# An antibody Fv against a helical face of a DUF4398 protein

A glutamate flanked by lysines and leucines sits in the middle of a helical site on the target, a DUF4398 domain-containing protein from a Desulfobacteraceae bacterium. Every structure and binding effect described here comes from computation, not measurement.

Target: MLKEKTIRKFIGISVLTLSLLSGACASGTPPVAKISDVENAIVRARESTAMTYAPLDLKFAEEKLKEAKSLVAQKDYLSASQLLDEALIDAKLAEAKSRSEREKMQTAEMRESIDQMRKEIERKSQGQ

Starting Fv: VH: QVQLQESGPGLVKPSETLSLTCTVSGYSITSGYSWNWIRQPFGKGLEWMGYIRYNGIIIFNPSLKNRVTISRDTSKNQFSLKLSSVTAADTAVYYCARSEHFGNLAYWGQGTTVTVSS VL: DIQMTQSPSSLSASVGDRVTITCRASQDIDNYLNWYQQKPGKAPKLLIYYASNLQSGVPSRFSGSGSGTDYTFTISSLQPEDIATYFCQQTDDFPWTFGGGTKLEIK

Here is the predicted structure of the unmutated complex.
Amino acid sequence: MLKEKTIRKFIGISVLTLSLLSGACASGTPPVAKISDVENAIVRARESTAMTYAPLDLKFAEEKLKEAKSLVAQKDYLSASQLLDEALIDAKLAEAKSRSEREKMQTAEMRESIDQMRKEIERKSQGQ
Amino acid sequence: QVQLQESGPGLVKPSETLSLTCTVSGYSITSGYSWNWIRQPFGKGLEWMGYIRYNGIIIFNPSLKNRVTISRDTSKNQFSLKLSSVTAADTAVYYCARSEHFGNLAYWGQGTTVTVSS
Amino acid sequence: DIQMTQSPSSLSASVGDRVTITCRASQDIDNYLNWYQQKPGKAPKLLIYYASNLQSGVPSRFSGSGSGTDYTFTISSLQPEDIATYFCQQTDDFPWTFGGGTKLEIK
């Protein structure tokens, strides 16, 4: 049995108490929204082909997410939140690097396609 | 060059607390990486006990959580292990080690043997 | 916890032989697998990290491969100094766990 099941039950209880204990909820609340934000950012980075163009930044984000989930299981929510902030930055960096490399690749492919069309036109005009 | 060295008592009585220190040279324990404790009972496999990250974040093996304390003294560039309520099952060689991004344990101390006996 | 099943538990081979050791994880570990060599009375030494990357200073006769749940460690041509126990380690999820080890002997 993974500790994540226990964490989800605790997360539900913590959400109820947040509305009643502002200070304690801030320090004792599982960072559910941050986990979701990091997971979504990793998905966006993968959709931008970060496995190819920014694999280290993507892996750093994924590793910090795993570490943060273990910290949630230990009920160390402040440390978990700190790592999730770092993971979000790494995931967004992976996405940004990947978009930049994809744009360079698409430009190079367009130039090659244009060059091939020019060569084809030239060959046909010489044959005629 | 990074070096790690374990130190502490080699004999601990049952029910007492095992206390070990790892002294690190050639790299500051607050500059990066994670600083691990691993143990190995004689003739048996390795057990990861937990680590302290360079920024002070600590992760424990859940099977040992209630008995394990990991701490550091940054002024001496040391990190430490305490294991409470020891029994004969805790007799092992204890290693400190530095882990990198893939959890790969690239630098190890030489190990220190701790025997739990009356 | 992720269980690591390592086989064989012991192995005897001749100098020059190709040696293969396997580790199977109880779930997909996405190449978060490291291999270690441990000689008697010494600490483990990292050989391979992230399934297939050779640690700096490790001879090229050592290699790793695999994916998902199944990983393989290979010594292409066994040398006398390779007498040791070999361990795999997964780092995909906490707690980090090790295989039971393979004791390698030379005939």
């Amino acid at each position: 049995m993974l500790k994540e099941k226990t964490i989800r039950k605790f997360i539900g209880i913590s959400v109820l108490t947040l509305s009643l204990l502002s200070g304690a909820c801030a320090s004792g609340t599982p960072p559910v929204a941050k986990i979701s934000d990091v997971e979504n950012a990793i998905v966006r980075a993968r959709e931008s082909t970060a496995m190819t163009y920014a694999p280290l930044d993507l892996k750093f984000a994924e590793e910090k997410l795993k570490e943060a989930k273990s910290l949630v299981a230990q009920k160390d929510y402040l440390s978990a939140s700190q790592l999730l902030d770092e993971a979000l930055i790494d995931a967004k960096l992976a996405e940004a690097k990947s978009r930049s490399e994809r744009e360079k690749m698409q430009t190079a492919e367009m130039r090659e396609s244009i060059d091939q069309m020019r060569k084809e036109i030239e060959r046909k005009s010489q044959g005629q | 060059q990074v070096q790690l060295q374990e130190s502490g008592p080699g004999l601990v009585k049952p029910s007492e607390t095992l206390s070990l220190t790892c002294t690190v040279s050639g790299y500051s324990i607050t500059s990066g990486y994670s600083w691990n404790w691993i143990r190995q009972p004689f003739g048996k496999g390795l057990e990861w006990m937990g680590y302290i990250r360079y920024n002070g974040i600590i992760i424990f093996n859940p099977s040992l959580k209630n008995r394990v304390t990991i701490s550091r003294d940054t002024s001496k560039n040391q990190f430490s292990l305490k294991l409470s309520s020891v029994t004969a099952a805790d007799t092992a060689v204890y290693y400190c080690a530095r882990s990198e991004h893939f959890g790969n344990l690239a630098y190890w101390g030489q190990g220190t043997t701790v025997t739990v006996s009356s | 916890d992720i269980q690591m099943t390592q086989s064989p538990s012991s192995l005897s081979a001749s100098v020059g032989d190709r040696v293969t050791i396997t580790c199977r994880a109880s779930q997909d570990i996405d190449n978060y697998l490291n291999w270690y060599q441990q000689k008697p009375g010494k600490a483990p030494k990292l050989l391979i990290y992230y399934a297939s990357n050779l640690q700096s200073g490790v001879p090229s006769r050592f290699s790793g491969s695999g994916s998902g749940t199944d990983y393989t460690f290979t010594i292409s041509s066994l040398q006398p100094e390779d007498i040791a126990t070999y361990f795999c380690q997964q780092t995909d999820d906490f707690p980090w766990t090790f295989g039971g080890g393979t004791k390698l002997e030379i005939k």

Binder residues are marked HC (heavy chain) or LC (light chain) and numbered sequentially along each chain; unmarked residues belong to the target. The central glutamate, Glu67, forms a salt bridge with HC Arg53 and a hydrogen bond with HC Tyr51. Each candidate is built on and compared with the reference, the best design so far.

## CDR-H2 and its partners on the helices

HC Arg53 to Thr, in CDR-H2, ranks far worse. The arginine lies against Glu67 and pairs with its charge, which a short, neutral threonine cannot do. No reliable complex emerges, so the new contacts are unknown.

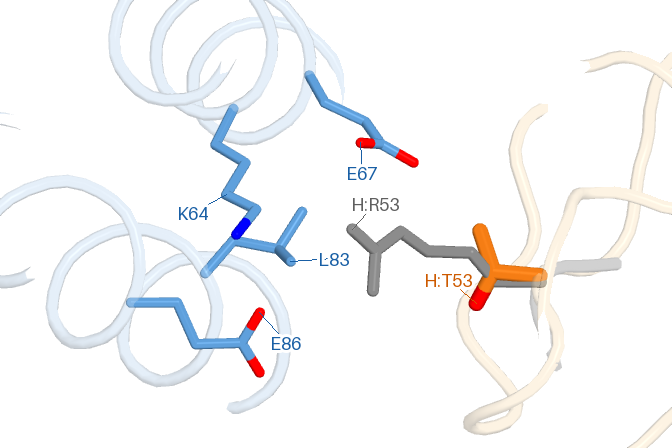
HC Arg53 to Thr, overlaid on the reference near Lys64, Glu67, Leu83 and Glu86, with the old side chain gray, the new orange and target residues blue. Only one of the repeated predictions is pictured each time, with dashes for its possible hydrogen bonds; the discussion ignores those that don't recur across predictions.

Combining HC Arg53 to Phe, HC Phe102 to Ile and LC Tyr32 to Leu makes predicted binding much weaker. The original residues meet Glu67, Lys59 and Glu63, respectively. Removing the arginine's charge is a plausible cause, but the mutations come together and the binder's placement is uncertain.

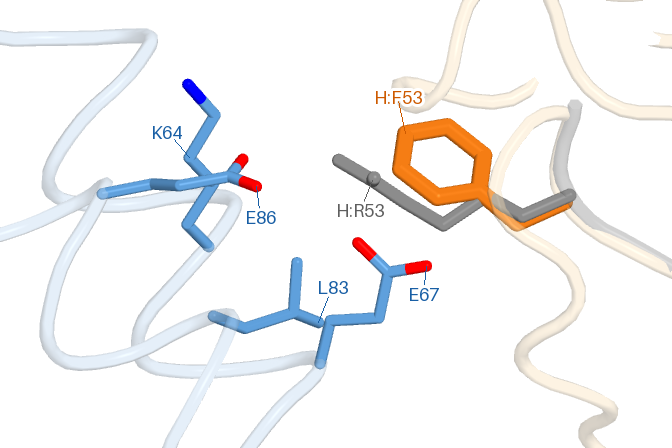
HC Arg53 to Phe, overlaid on the reference near Lys64, Glu67, Leu83 and Glu86.

HC Ile57 to Val is predicted to be severely damaging. This CDR-H2 isoleucine rests on Leu71, Ser79 and Leu83. Valine, one carbon smaller, may underfill that largely hydrophobic patch, though no dependable model is available to show it.

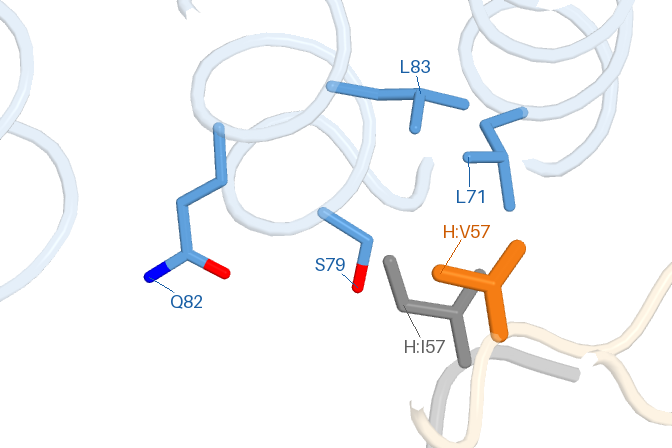
HC Ile57 to Val, with Leu71, Ser79, Gln82 and Leu83.

## The light chain and CDR-H3

LC Phe94 to Ile, in CDR-L3, has a strongly negative predicted effect. The ring spans Lys66, Glu67 and Ser70, and a branched aliphatic group may be a poor substitute for its flat face. The complex is too uncertain to inspect.

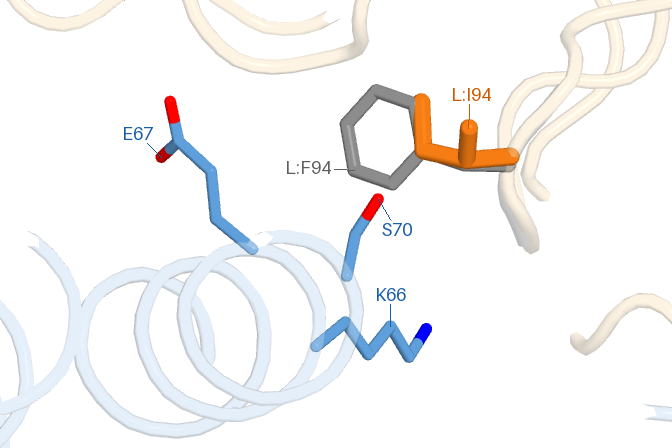
LC Phe94 to Ile, overlaid on the reference near Lys66, Glu67 and Ser70.

LC Tyr32 to Asp, in CDR-L1, is predicted to boost binding and becomes the reference. Contact with Glu63 gives way to a salt bridge with Lys59. That pairing apparently outweighs both the like charge of nearby Glu63 and the loss of LC Tyr50's hydrogen bond to Lys59.

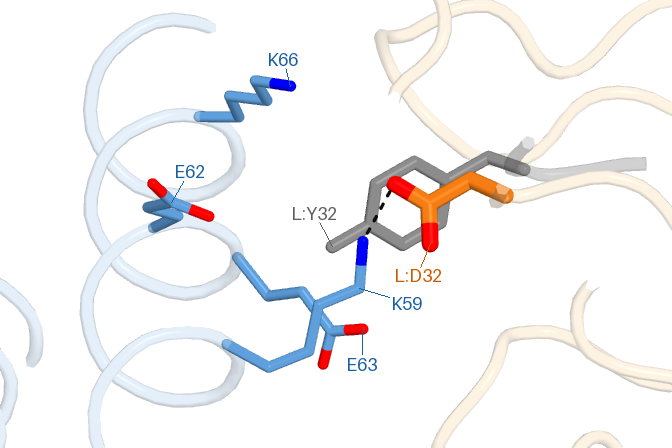
LC Tyr32 to Asp, with Lys59, Glu62, Glu63 and Lys66.

Together, HC Phe102 to Tyr, LC Asp93 to Tyr and LC Phe94 to Tyr rank worse. HC Tyr102 keeps Lys59 but loses Leu56, LC Tyr93 gives up a faint contact with Lys66, and LC Tyr94 retains the phenylalanine's partners. Elsewhere, HC Ile57 leaves Leu83 and LC Asp92 loses its backbone hydrogen bond to Lys66. These scattered losses may explain the result, without singling out a mutation.

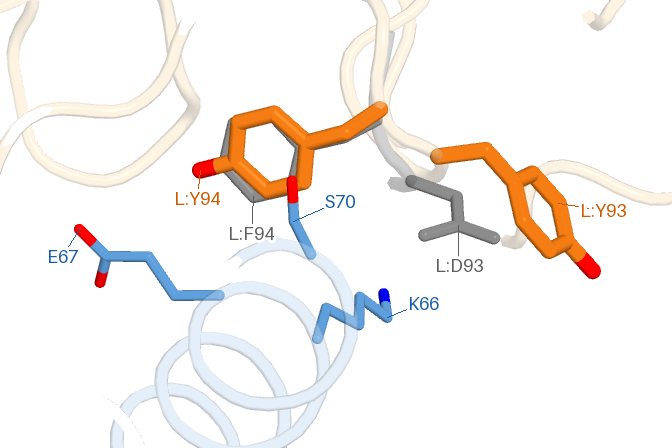
LC Phe94 to Tyr and LC Asp93 to Tyr, with Lys66, Glu67 and Ser70.

With HC Gly103 to Phe, in CDR-H3, predicted binding is stronger, and the mutation is carried forward. Glycine makes no lasting contact, whereas the ring lies against Glu63 and Glu67, probably filling vacant space along their aliphatic stems. HC Arg53 also reaches Leu83 and LC Asp32 adds a salt bridge to Lys66, although HC Ile59 loses Ser70.

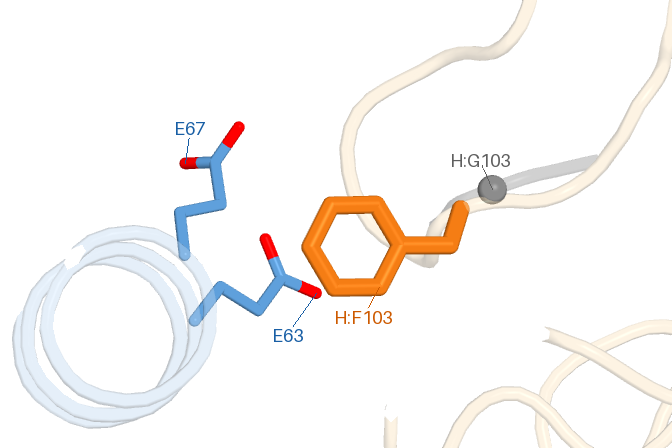
HC Gly103 to Phe, with Glu63 and Glu67.

HC Asn55 to Leu, HC Phe102 to Tyr and HC Phe103 to Tyr are jointly predicted to diminish binding sharply. In CDR-H2, HC Leu55 loses the asparagine's marginal contacts with Gln82 and Glu86. HC Tyr102 only grazes Leu56 and Glu63, where phenylalanine sits against Leu56 and Lys59. HC Tyr103 gains a hydrogen bond to Glu67, which evidently does not rescue the combination.

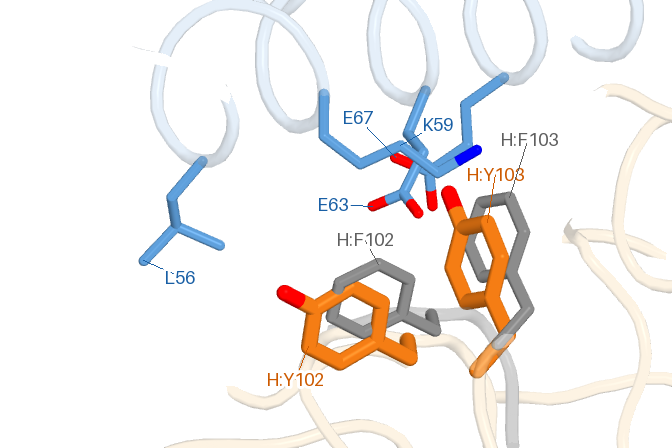
HC Phe103 to Tyr and HC Phe102 to Tyr, with Leu56, Lys59, Glu63 and Glu67.

## Around the charged residues

HC Tyr54 to His is predicted to be tolerated, and the reference stays. Neither ring at this CDR-H2 position holds a steady target contact, which fits the unchanged rank.

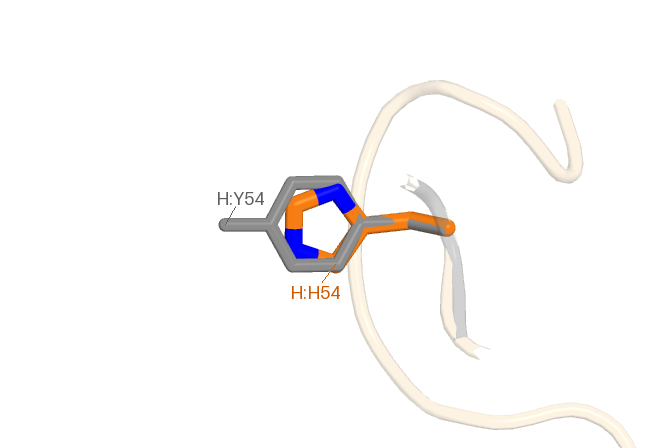
HC Tyr54 to His, with the old binder overlaid on the new model and no target residue close enough to draw.

For HC Arg53 to Tyr, predicted binding is far weaker. The Glu67 salt bridge and the close fit against Leu83 disappear, leaving only glancing contacts with these residues and Lys64. Like threonine and phenylalanine, tyrosine is neutral, suggesting that this position needs positive charge as well as reach.

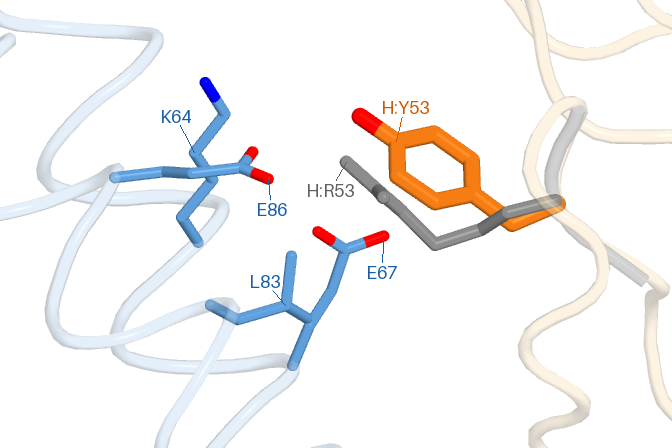
HC Arg53 to Tyr, with Lys64, Glu67, Leu83 and Glu86.

LC Asp32 to Glu ranks about the same, so aspartate remains. The longer acid preserves the salt bridges to Lys59 and Lys66, whose flexible side chains can presumably adjust. HC Phe102 slips off Leu56 without evident cost.

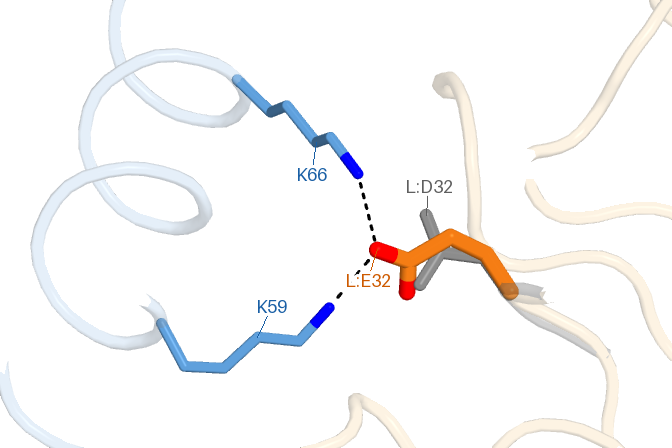
LC Asp32 to Glu near Lys59 and Lys66, with the old binder overlaid on the new model.

## The CDR-H2 backbone and Gln74

The predicted effect of HC Ile59 to Pro, LC Asp32 to Glu and LC Asp92 to Glu is strongly negative. Both acids keep their lysine partners, though LC Glu32 now lies near Glu63. Proline retains Glu67 and gains backbone hydrogen bonds to Ser70 and Gln74, but loses Leu71. The backbone bonds from HC Ile58 and HC Phe60 to Gln74 also vanish. Since LC Glu32 alone is neutral, a distorted CDR-H2 is a reasonable suspect, though unproven.

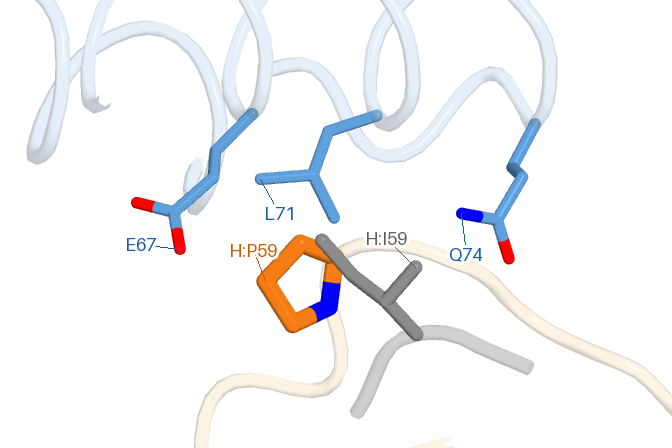
HC Ile59 to Pro near Glu67, Leu71 and Gln74, with the old binder overlaid on the new model.

A candidate with HC Ile58 to Leu, HC Ile59 to Leu and LC Phe94 to His ranks much worse. HC Leu58 keeps the backbone bond to Gln74, while HC Leu59 shifts from Glu67 toward Ser70 and Gln74, retaining Leu71. LC His94 holds Glu67 but loses Lys66 and Ser70. HC Ile57 also parts from Leu83, and HC Phe103 from Glu67, suggesting a generally looser fit.

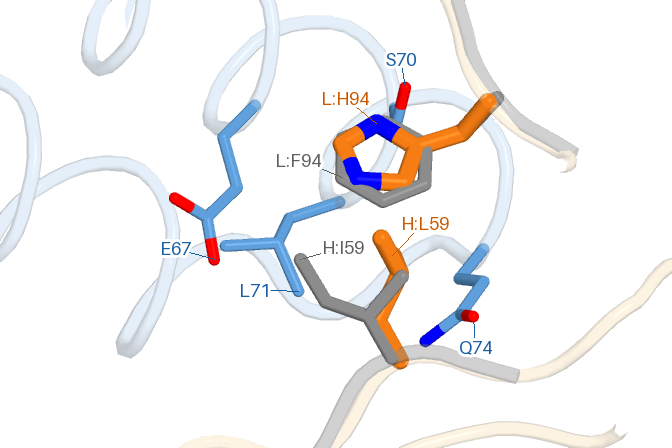
HC Ile59 to Leu and LC Phe94 to His near Glu67, Ser70, Leu71 and Gln74, with the old binder overlaid on the new model.

HC Phe60 to Tyr leaves predicted binding essentially unchanged and is not adopted. Both residues hydrogen bond to Gln74 through the backbone, so an extra ring hydroxyl probably matters little.

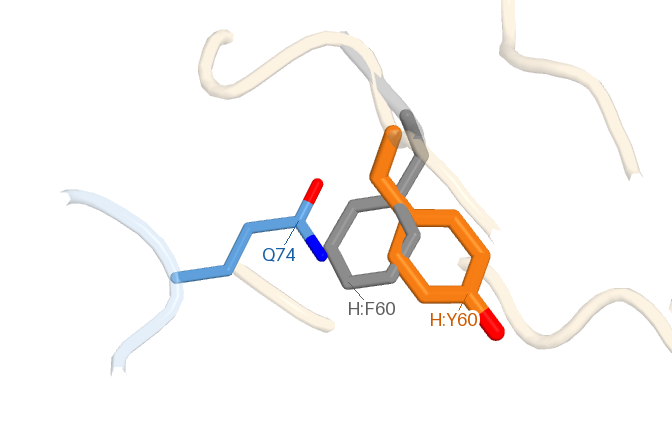
HC Phe60 to Tyr, with Gln74.

HC Ile59 to Ser is predicted to be very damaging. The small, polar serine merely brushes Glu67, Leu71 and Gln74, where isoleucine fits against the first two. HC Ile58 loses its bond to Gln74, HC Phe103 leaves Glu67, and LC Phe94 leaves Lys66. With the proline and leucine candidates, this suggests that isoleucine's particular shape helps seat its neighbors.

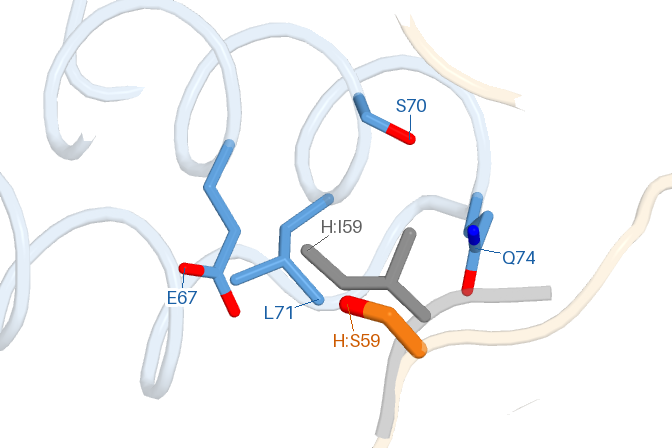
HC Ile59 to Ser, with Glu67, Ser70, Leu71 and Gln74.

## The surface from Pro55 to Ser70

HC Phe102 to Leu, LC Asp32 to Ser and LC Tyr50 to Trp are together predicted to be advantageous, making a new reference. In CDR-L2, the larger tryptophan extends tyrosine's contact with Lys59 to Pro55 and Leu56. HC Leu102 keeps Leu56 and releases Lys59. LC Ser32 trades the lysine salt bridges for a hydrogen bond to Lys59, while LC Asp30 gains a salt bridge to Arg46. Broader hydrophobic coverage may help, but no mutation can take individual credit.

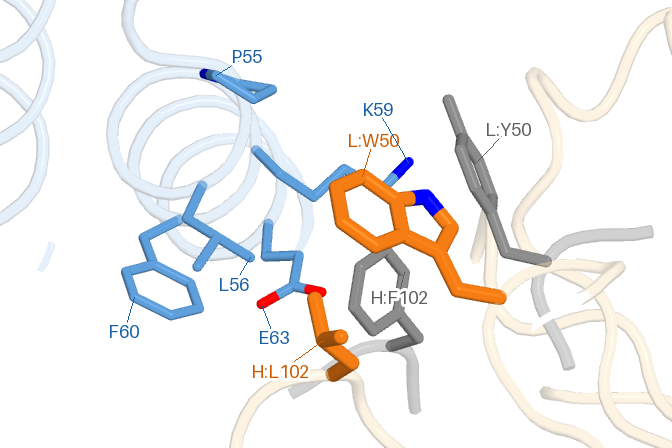
HC Phe102 to Leu and LC Tyr50 to Trp, with Pro55, Leu56, Lys59, Phe60 and Glu63 of the target.

LC Phe94 to Asp makes predicted binding far weaker. A hydrogen bond to Ser70 replaces the ring's broad contact with Lys66, Glu67 and Ser70. LC Asp30 switches from Arg46 to Lys59, and HC Arg53 gains a salt bridge to Glu86, but these polar contacts apparently cannot replace the lost packing.

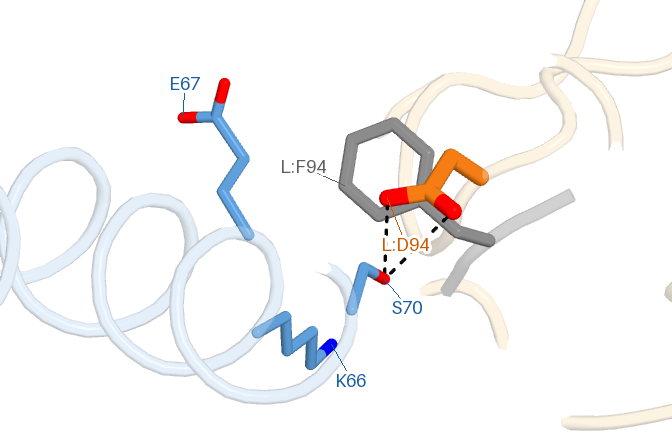
LC Phe94 to Asp, with Lys66, Glu67 and Ser70.

## What the target wants

The best design overall carries HC Leu102, HC Phe103, LC Ser32 and LC Trp50. It ranks far better than the start, and its interface is modelled with confidence.

Final Fv: VH: QVQLQESGPGLVKPSETLSLTCTVSGYSITSGYSWNWIRQPFGKGLEWMGYIRYNGIIIFNPSLKNRVTISRDTSKNQFSLKLSSVTAADTAVYYCARSEHLFNLAYWGQGTTVTVSS VL: DIQMTQSPSSLSASVGDRVTITCRASQDIDNSLNWYQQKPGKAPKLLIYWASNLQSGVPSRFSGSGSGTDYTFTISSLQPEDIATYFCQQTDDFPWTFGGGTKLEIK

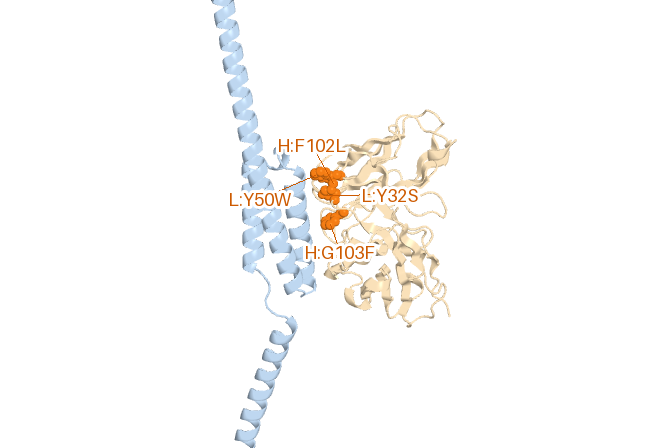
The final complex, with the target pale blue, the binder pale orange and side chains that differ from the start as orange spheres.

The predictions favor a binder that surrounds Glu67, with HC Arg53 supplying positive charge, HC Tyr51 a hydrogen bond, and HC Phe103 and LC Phe94 flat, nonpolar rings. They favor isoleucine at HC 57 and HC 59 against the Leu71 region, beside a CDR-H2 backbone that bonds to Gln74. HC His101 against the target's Phe60 and LC Asp92 paired with Lys66 remain from the start.

Near Lys59, the favored designs place an acid or a small hydrogen-bonding residue at LC 32. Serine there is supported only in combination with LC Trp50 and HC Leu102, which cover the Pro55 and Leu56 patch. HC 54 and HC 60 tolerate the ring swaps tried.

The predictions argue against neutralizing HC Arg53, shrinking either isoleucine or removing the ring of LC Phe94. A new hydrogen bond or salt bridge is not expected to repay the loss of close packing at the center of this site.